The target is methionine--tRNA ligase.

Target sequence: MKYAPIKPEITFDDFAKVDIRVGKIVEVSEVAKSDKLMKLTVDFGDHTRSILAGIKQERDDPKEIEGKQALFVVNLPERKMAGEVSQGMLFDIGYEDKLQPCLACPENEMPNGARAG

Starting binder sequence: SLSEYGVDPDEVYSELMDLLKNGELTKEQEEEVLDFLRKFAGEKLEDFIERSKNVALVAEDALFWIFMLSSDEEVQEFAERLEELIKYLKSQ

Computed backbone of the complex, before any changes:
Amino acid sequence: MKYAPIKPEITFDDFAKVDIRVGKIVEVSEVAKSDKLMKLTVDFGDHTRSILAGIKQERDDPKEIEGKQALFVVNLPERKMAGEVSQGMLFDIGYEDKLQPCLACPENEMPNGARAG
Amino acid sequence: SLSEYGVDPDEVYSELMDLLKNGELTKEQEEEVLDFLRKFAGEKLEDFIERSKNVALVAEDALFWIFMLSSDEEVQEFAERLEELIKYLKSQ
């Protein structure tokens, strides 16, 4: 197993700029014009977001992750892609190392919107 | 390129995906698309190619990478240049 190289050193100030939150995936819906993307409706406690994630081909049924909590980056610019707006990014495990990707989940259920890091 | 008007990146995304999926490009033209995407995604494009030999899927990964990780100005520049490539490919 050969992992992706460790990225260059950063400072704590660099790390502190990234806002990662627990969100509950309440719905996974199709993106008609995409073979890679699913639309996640994610509950962050005091608001919800629509987030695009390239997970369509990772599982036989991507809807199996409905109801799970996972980690999301929430301070990226909104982007429109494939006719849908994305308001964050799923923080996953394994994609960069060419492993079967999986969600990064809290150890136990946490309040939606709780900050990671 | 529509230098008088802003190009909508999502419309250009859709045009590229249609072109790649509806199958009228030669293998040489598909390589031109990959070379173009490499200019903006850098070595990440090689990672995407390693995951799939389907050029449309590779392009979708690259577009997601570019759109999600670039500034507004970089996405706009990318979209304008991609539109020019699409027009060139359709003219052949």
């Amino acid at each position: 197993m050969k992992y992706a190289p460790i990225k260059p050193e950063i400072t704590f100030d660099d790390f502190a700029k990234v806002d990662i939150r627990v969100g509950k995936i309440v719905e996974v819906s199709e993106v008609a014009k995409s073979d890679k993307l699913m639309k996640l409706t994610v509950d962050f406690g005091d608001h919800t977001r629509s987030i695009l994630a390239g997970i369509k081909q990772e599982r036989d049924d991507p809807k199996e992750i409905e109801g799970k909590q996972a980690l999301f980056v929430v301070n990226l610019p909104e982007r429109k892609m494939a006719g849908e707006v994305s308001q964050g990014m799923l923080f996953d495990i394994g994609y960069e190392d060419k492993l079967q990707p999986c969600l990064a989940c809290p150890e136990n259920e946490m309040p939606n919107g709780a900050r990671a890091g | 390129s529509l230098s008088e008007y802003g190009v909508d990146p999502d419309e250009v995304y859709s045009e590229l995906m249609d072109l790649l999926k509806n199958g009228e490009l030669t293998k040489e033209q598909e390589e031109e698309v990959l070379d173009f995407l490499r200019k903006f995604a850098g070595e990440k494009l090689e990672d995407f190619i390693e995951r799939s030999k389907n050029v449309a899927l590779v392009a979708e990964d690259a577009l997601f990478w570019i759109f999600m990780l670039s500034s507004d100005e970089e996405v706009q520049e990318f979209a304008e240049r991609l539109e020019e490539l699409i027009k060139y490919l359709k003219s052949q």

All structures and outcomes described here are computed predictions rather than laboratory measurements.

## Mutant 1

The binder changes from D to E at position 10 and E to R at position 60. D10 lies against target K80 and M81 and hydrogen-bonds to the A82 and G83 backbone, while E60 hydrogen-bonds to target S34 and the D35 backbone. Predicted binding is greatly reduced. No reliable complex emerges, perhaps because these bonds depend on acids of a particular length.

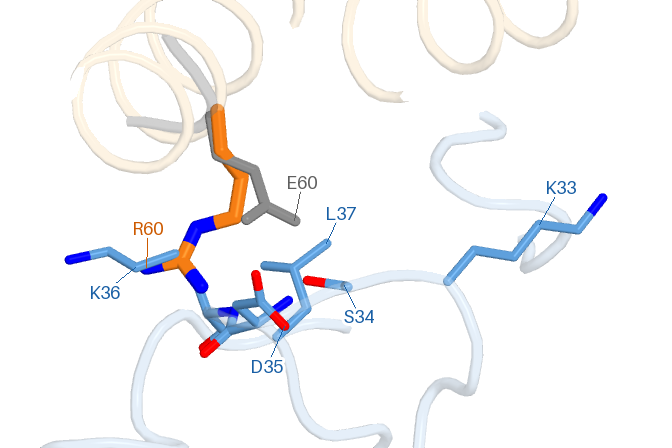
E to R at position 60, overlaid on the earlier pose near target S34, D35 and K36, with the old side chain gray, the new orange and the target blue. Each close-up shows one of several predicted models, with close polar atoms joined by dashes; the text counts only contacts that most of the models share.

## Mutant 2

The substitutions are S to D at position 52 and S to Q at position 70. Binder S52 has no lasting contact, and S70 bonds through its backbone to target R79. Predicted binding is improved, making this the current lead. Q70 keeps the backbone bond, and D52 forms a salt bridge with target K36, a plausible source of the gain. Binder Y13 also gains a hydrogen bond to the target K33 backbone.

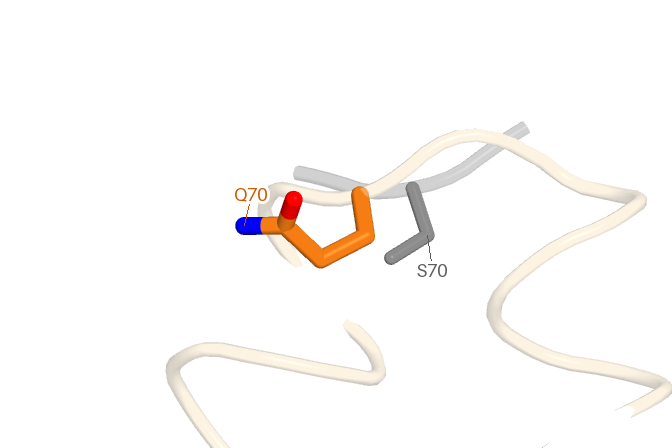
S to Q at position 70, with no target residue near enough to draw.

## Mutant 3

Next come Y to E at position 13 and V to P at position 75. Binder Y13 rests on target M81 and A82 besides bonding to K33, whereas V75 only grazes target R79. The result is a large predicted loss. E13 scarcely reaches M81, and P75 has no stable contact. Losing the aromatic ring may uncover a nonpolar patch, and proline may distort its helix.

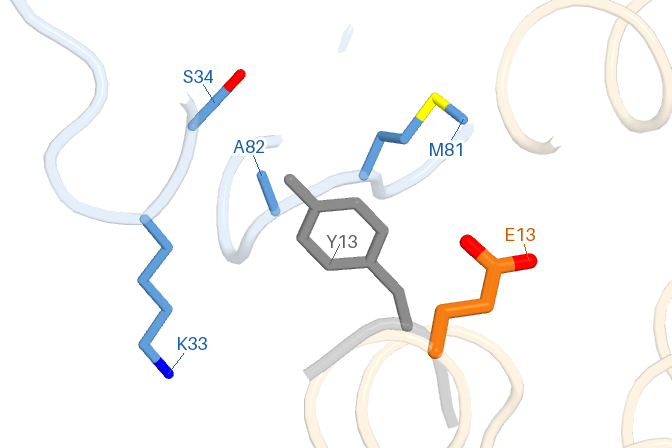
Y to E at position 13, beside target K33, M81 and A82.

## Mutant 4

This mutant reverts D to S at position 52 and changes S to Y at position 71. Binder D52 pairs with target K36, and S71 brushes target R79. The combination is predicted to impair binding. The salt bridge and the Y13 hydrogen bond disappear, while Y71 remains peripheral. This suggests that D52 is useful, although Y71 could contribute to the loss.

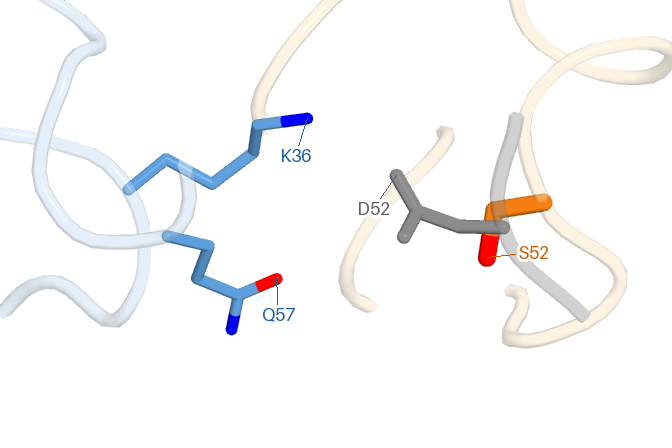
D to S at position 52, near target K36 and Q57.

## Mutant 5

Here the binder takes R to K at position 51 and L to P at position 57. R51 lies against target Y95, and L57 against target K36. Predicted binding falls sharply, and the model cannot place the binder with confidence. Proline lacks a backbone amide hydrogen and may disturb helix 4, though lysine may also cover Y95 less well than arginine.

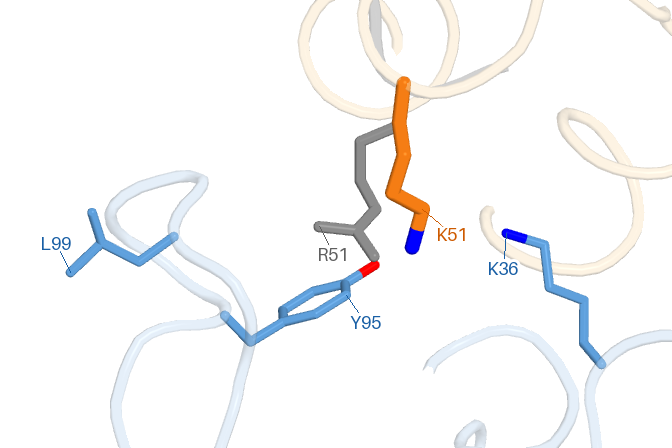
R to K at position 51, overlaid on the earlier pose near target K36 and Y95.

## Mutant 6

The substitutions are D to A at position 47 and D to E at position 61. Binder D47 and D61 form salt bridges with target K98 and K36, respectively. Together they are predicted to diminish binding greatly. No dependable pose remains. Alanine cannot pair with lysine, and glutamate may be too long for the site beside K36.

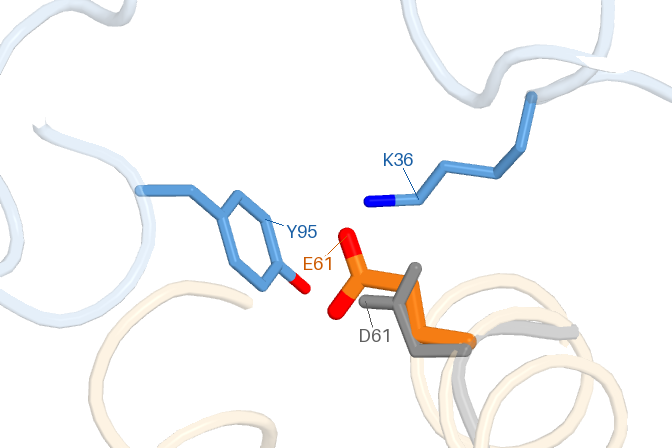
D to E at position 61, overlaid on the earlier pose near target K36 and Y95.

## Mutant 7

Helix 4 receives L to Y at position 57 and L to N at position 63. Binder L57 meets target K36, while L63 hardly reaches target M81. A large predicted loss follows, with the binder's placement uncertain. Tyrosine could crowd K36, or polar asparagine could weaken the binder's own packing.

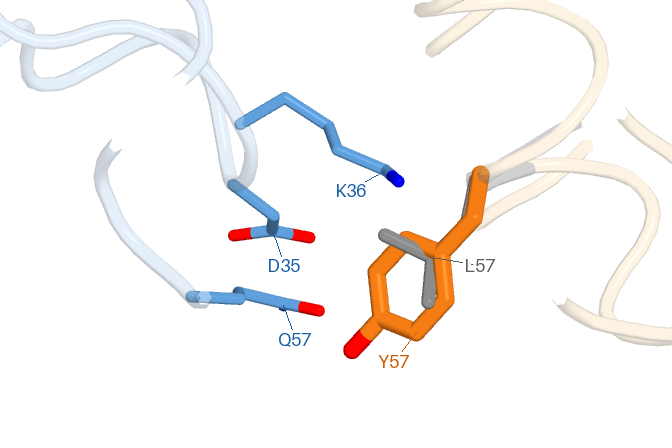
L to Y at position 57, overlaid on the earlier pose near target D35, K36 and Q57.

## Mutant 8

The binder changes from E to A at position 15 and M to N at position 68. E15 has no persistent target contact, while M68 lies against target R79 and M81. Predicted binding is reduced. A15 also stays clear of the target, and N68 touches target M89 in place of R79 and M81. A short polar side chain probably suits this largely nonpolar surface less well.

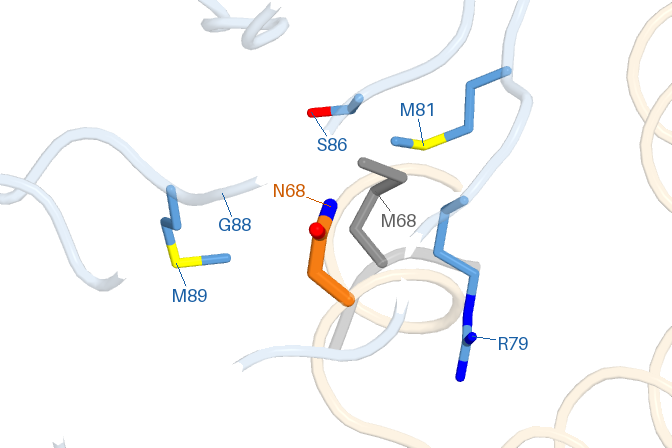
M to N at position 68, among target R79, M81 and M89.

## Mutant 9

This mutant carries E to Q at position 60 and F to L at position 67. Binder E60 engages the target's S34 to K36 loop, and F67 touches target M81 while bonding through its backbone to R79. The pair is predicted to impair binding severely. As in mutant 1, which also replaces E60, no credible complex forms. The loop may need a carboxylate, although neither mutant tests this alone.

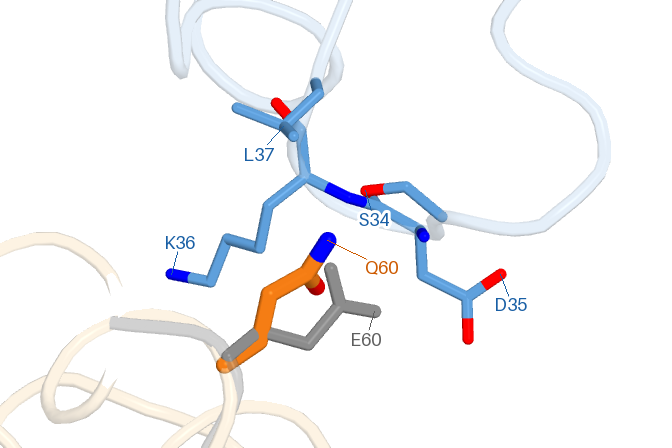
E to Q at position 60, overlaid on the earlier pose near target S34, D35 and K36.

## Mutant 10

Helix 3 receives F to L at position 48 and E to K at position 50. Binder F48 skims target Y95, and E50 forms a salt bridge with target K98. The outcome is a predicted loss. L48 settles against Y95, and binder D61 gains a hydrogen bond to it, but K50 now places a positive charge against K98. That reversal probably outweighs the added contacts.

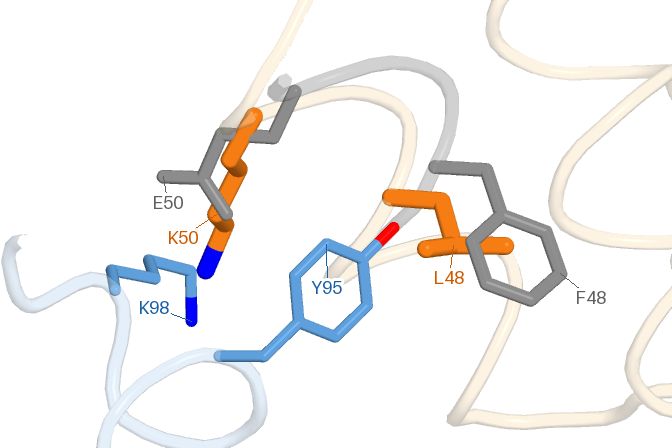
F to L at position 48 and E to K at position 50, beside target Y95 and K98.

## Mutant 11

The substitutions are F to L at position 67 and M to Y at position 68. Both original binder residues contact target R79 and M81. Predicted binding is reduced. L67 preserves its predecessor's contacts, which points toward Q60 as the larger problem in mutant 9. Y68 hydrogen-bonds to target S86 and the G88 backbone and touches M89, but leaves R79 and M81. Its new bonds may not repay the lost packing.

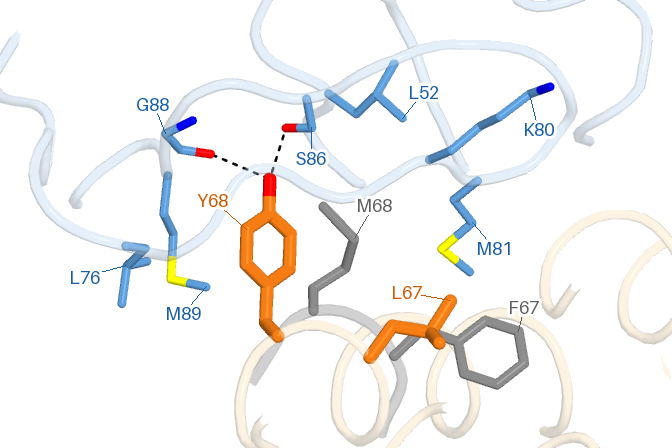
F to L at position 67 and M to Y at position 68, near target M81, S86, G88 and M89.

## Mutant 12

Next are F to L at position 64 and Q to E at position 70. Binder F64 sits against target L37 and M81, and the Q70 backbone bonds to target R79. These changes are predicted to diminish binding. Both new residues keep those contacts, but binder Y13 loses target K33 and M81, and binder M68 loses R79. The smaller leucine may let the surrounding interface loosen.

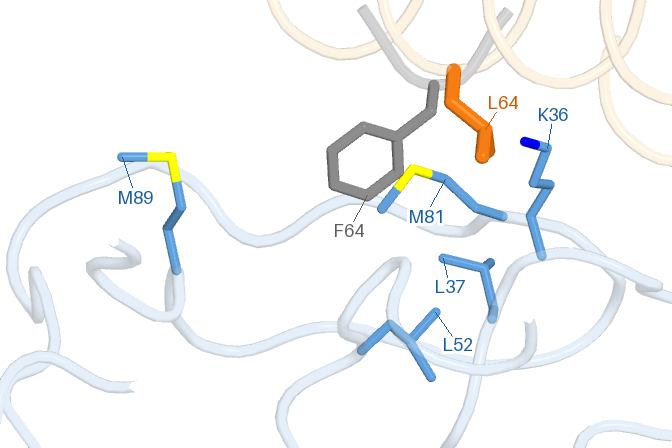
F to L at position 64, near target L37, L52 and M81.

## Mutant 13

The binder takes D to E at position 10 and L to M at position 69. D10 holds the target's K80 to G83 stretch, and L69 touches target M89. Predicted binding drops steeply, leaving no trustworthy pose. E10 is shared with mutant 1, so its extra length may misalign the hydrogen bonds, though M69 cannot be excluded.

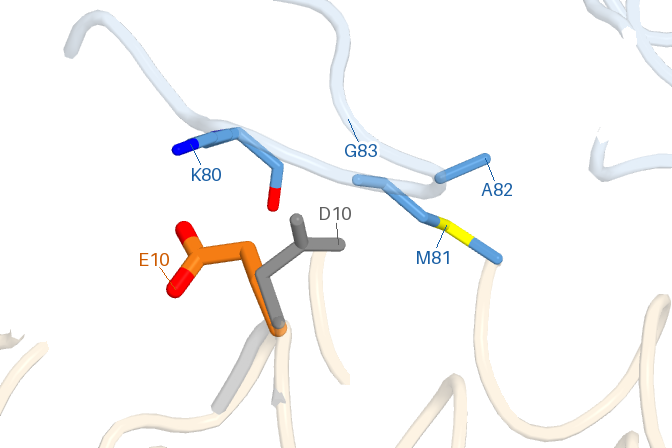
D to E at position 10, overlaid on the earlier pose near target K80 to G83.

## Mutant 14

Here the substitutions are D to L at position 10 and D to W at position 61. Binder D10 bonds to the target A82 and G83 backbone, and D61 pairs with target K36. The predicted loss is large, and the binding mode is unresolved. Leucine's side chain cannot accept hydrogen bonds, and bulky tryptophan offers K36 no opposite charge, so either could be responsible.

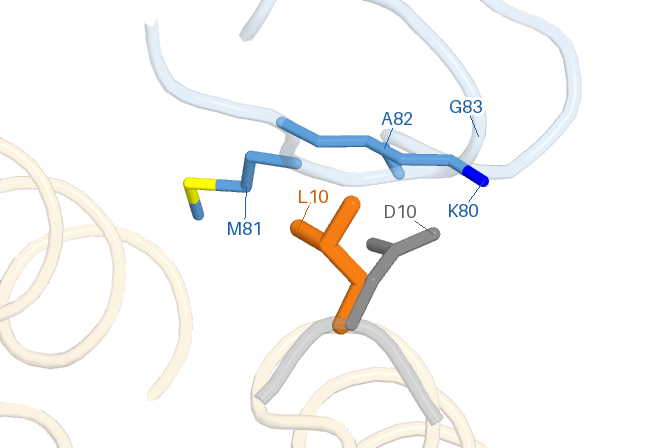
D to L at position 10, overlaid on the earlier pose near target K80 to G83.

## Mutant 15

This mutant has S to W at position 14 and F to I at position 67. Binder S14 only brushes target K33, while F67 contacts target R79 and M81. The pair is predicted to boost binding and becomes the current lead. W14 spreads across target K33 and A82, and I67 keeps the R79 backbone bond but loses its packing against M81. Binder K21 replaces Y13 in bonding to the K33 backbone. The broad indole ring plausibly drives the gain by burying more surface.

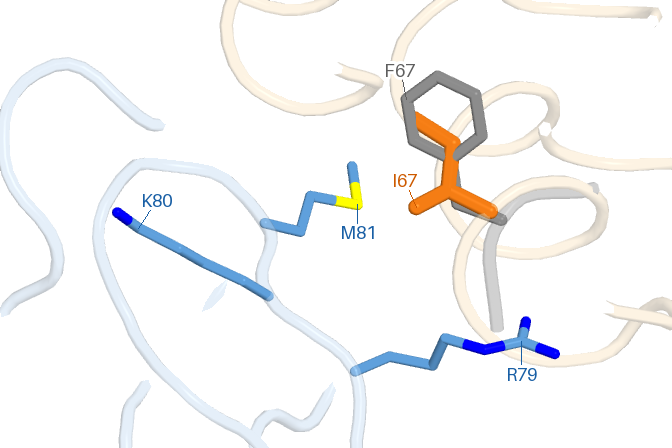
F to I at position 67, beside target R79, K80 and M81.

## Mutant 16

The substitutions are L to F at position 69 and S to P at position 71. Binder L69 touches target M89, and S71 grazes target R79. Predicted binding is improved, and this becomes the current lead. F69 reaches target L76 as well as M89, binder I67 now meets target M81, and P71 remains peripheral. The ring may cover the nonpolar patch more fully, while proline may stiffen the loop.

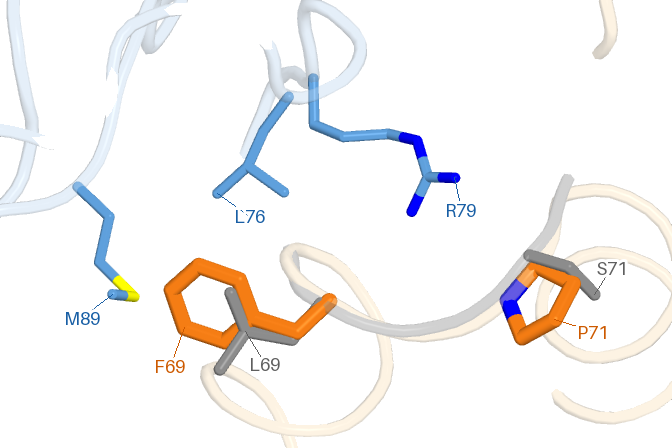
L to F at position 69 and S to P at position 71, near target L76, R79 and M89.

## What the target favors

Mutant 16 is the best design overall, with a large predicted gain over the start and a confidently modelled interface. It carries forward W14, D52, I67, F69, Q70 and P71.

Final binder sequence: SLSEYGVDPDEVYWELMDLLKNGELTKEQEEEVLDFLRKFAGEKLEDFIERDKNVALVAEDALFWIIMFQPDEEVQEFAERLEELIKYLKSQ

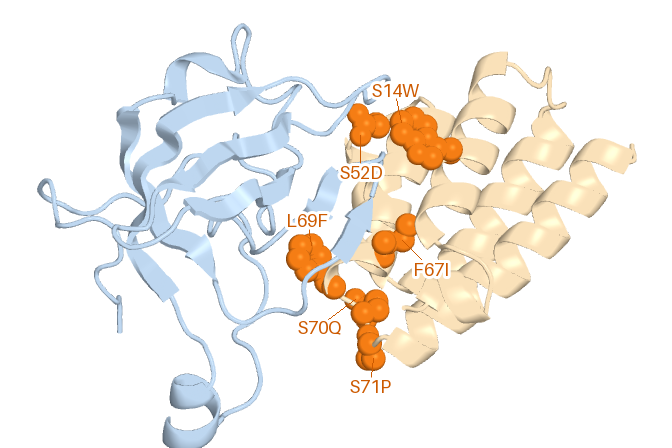
The final complex, with the target pale blue, the binder pale orange and the substituted side chains as orange spheres.

Because the substitutions come in pairs, individual preferences remain inferences. The predictions favor a nonpolar center, with binder F64, I67 and M68 around target M81, and F69 against target L76 and M89. Aromatic binder residues Y13 and W14 extend this coverage over target A82 and K33, while binder L57 lies against target K36 and R51 against target Y95.

Around this center, the predictions favor well-placed acids. Binder D10 and E60 bond to the target's backbone, D52 and D61 pair with target K36, and D47 and E50 pair with target K98. They argue against replacing D10, E60 or D61, even conservatively, and against a positive charge at position 50. Other changes to avoid are trading Y13, F64 or M68 for smaller or more polar residues, tyrosine at position 57 or 68, and proline in the helices, although it is accommodated in the loop at position 71.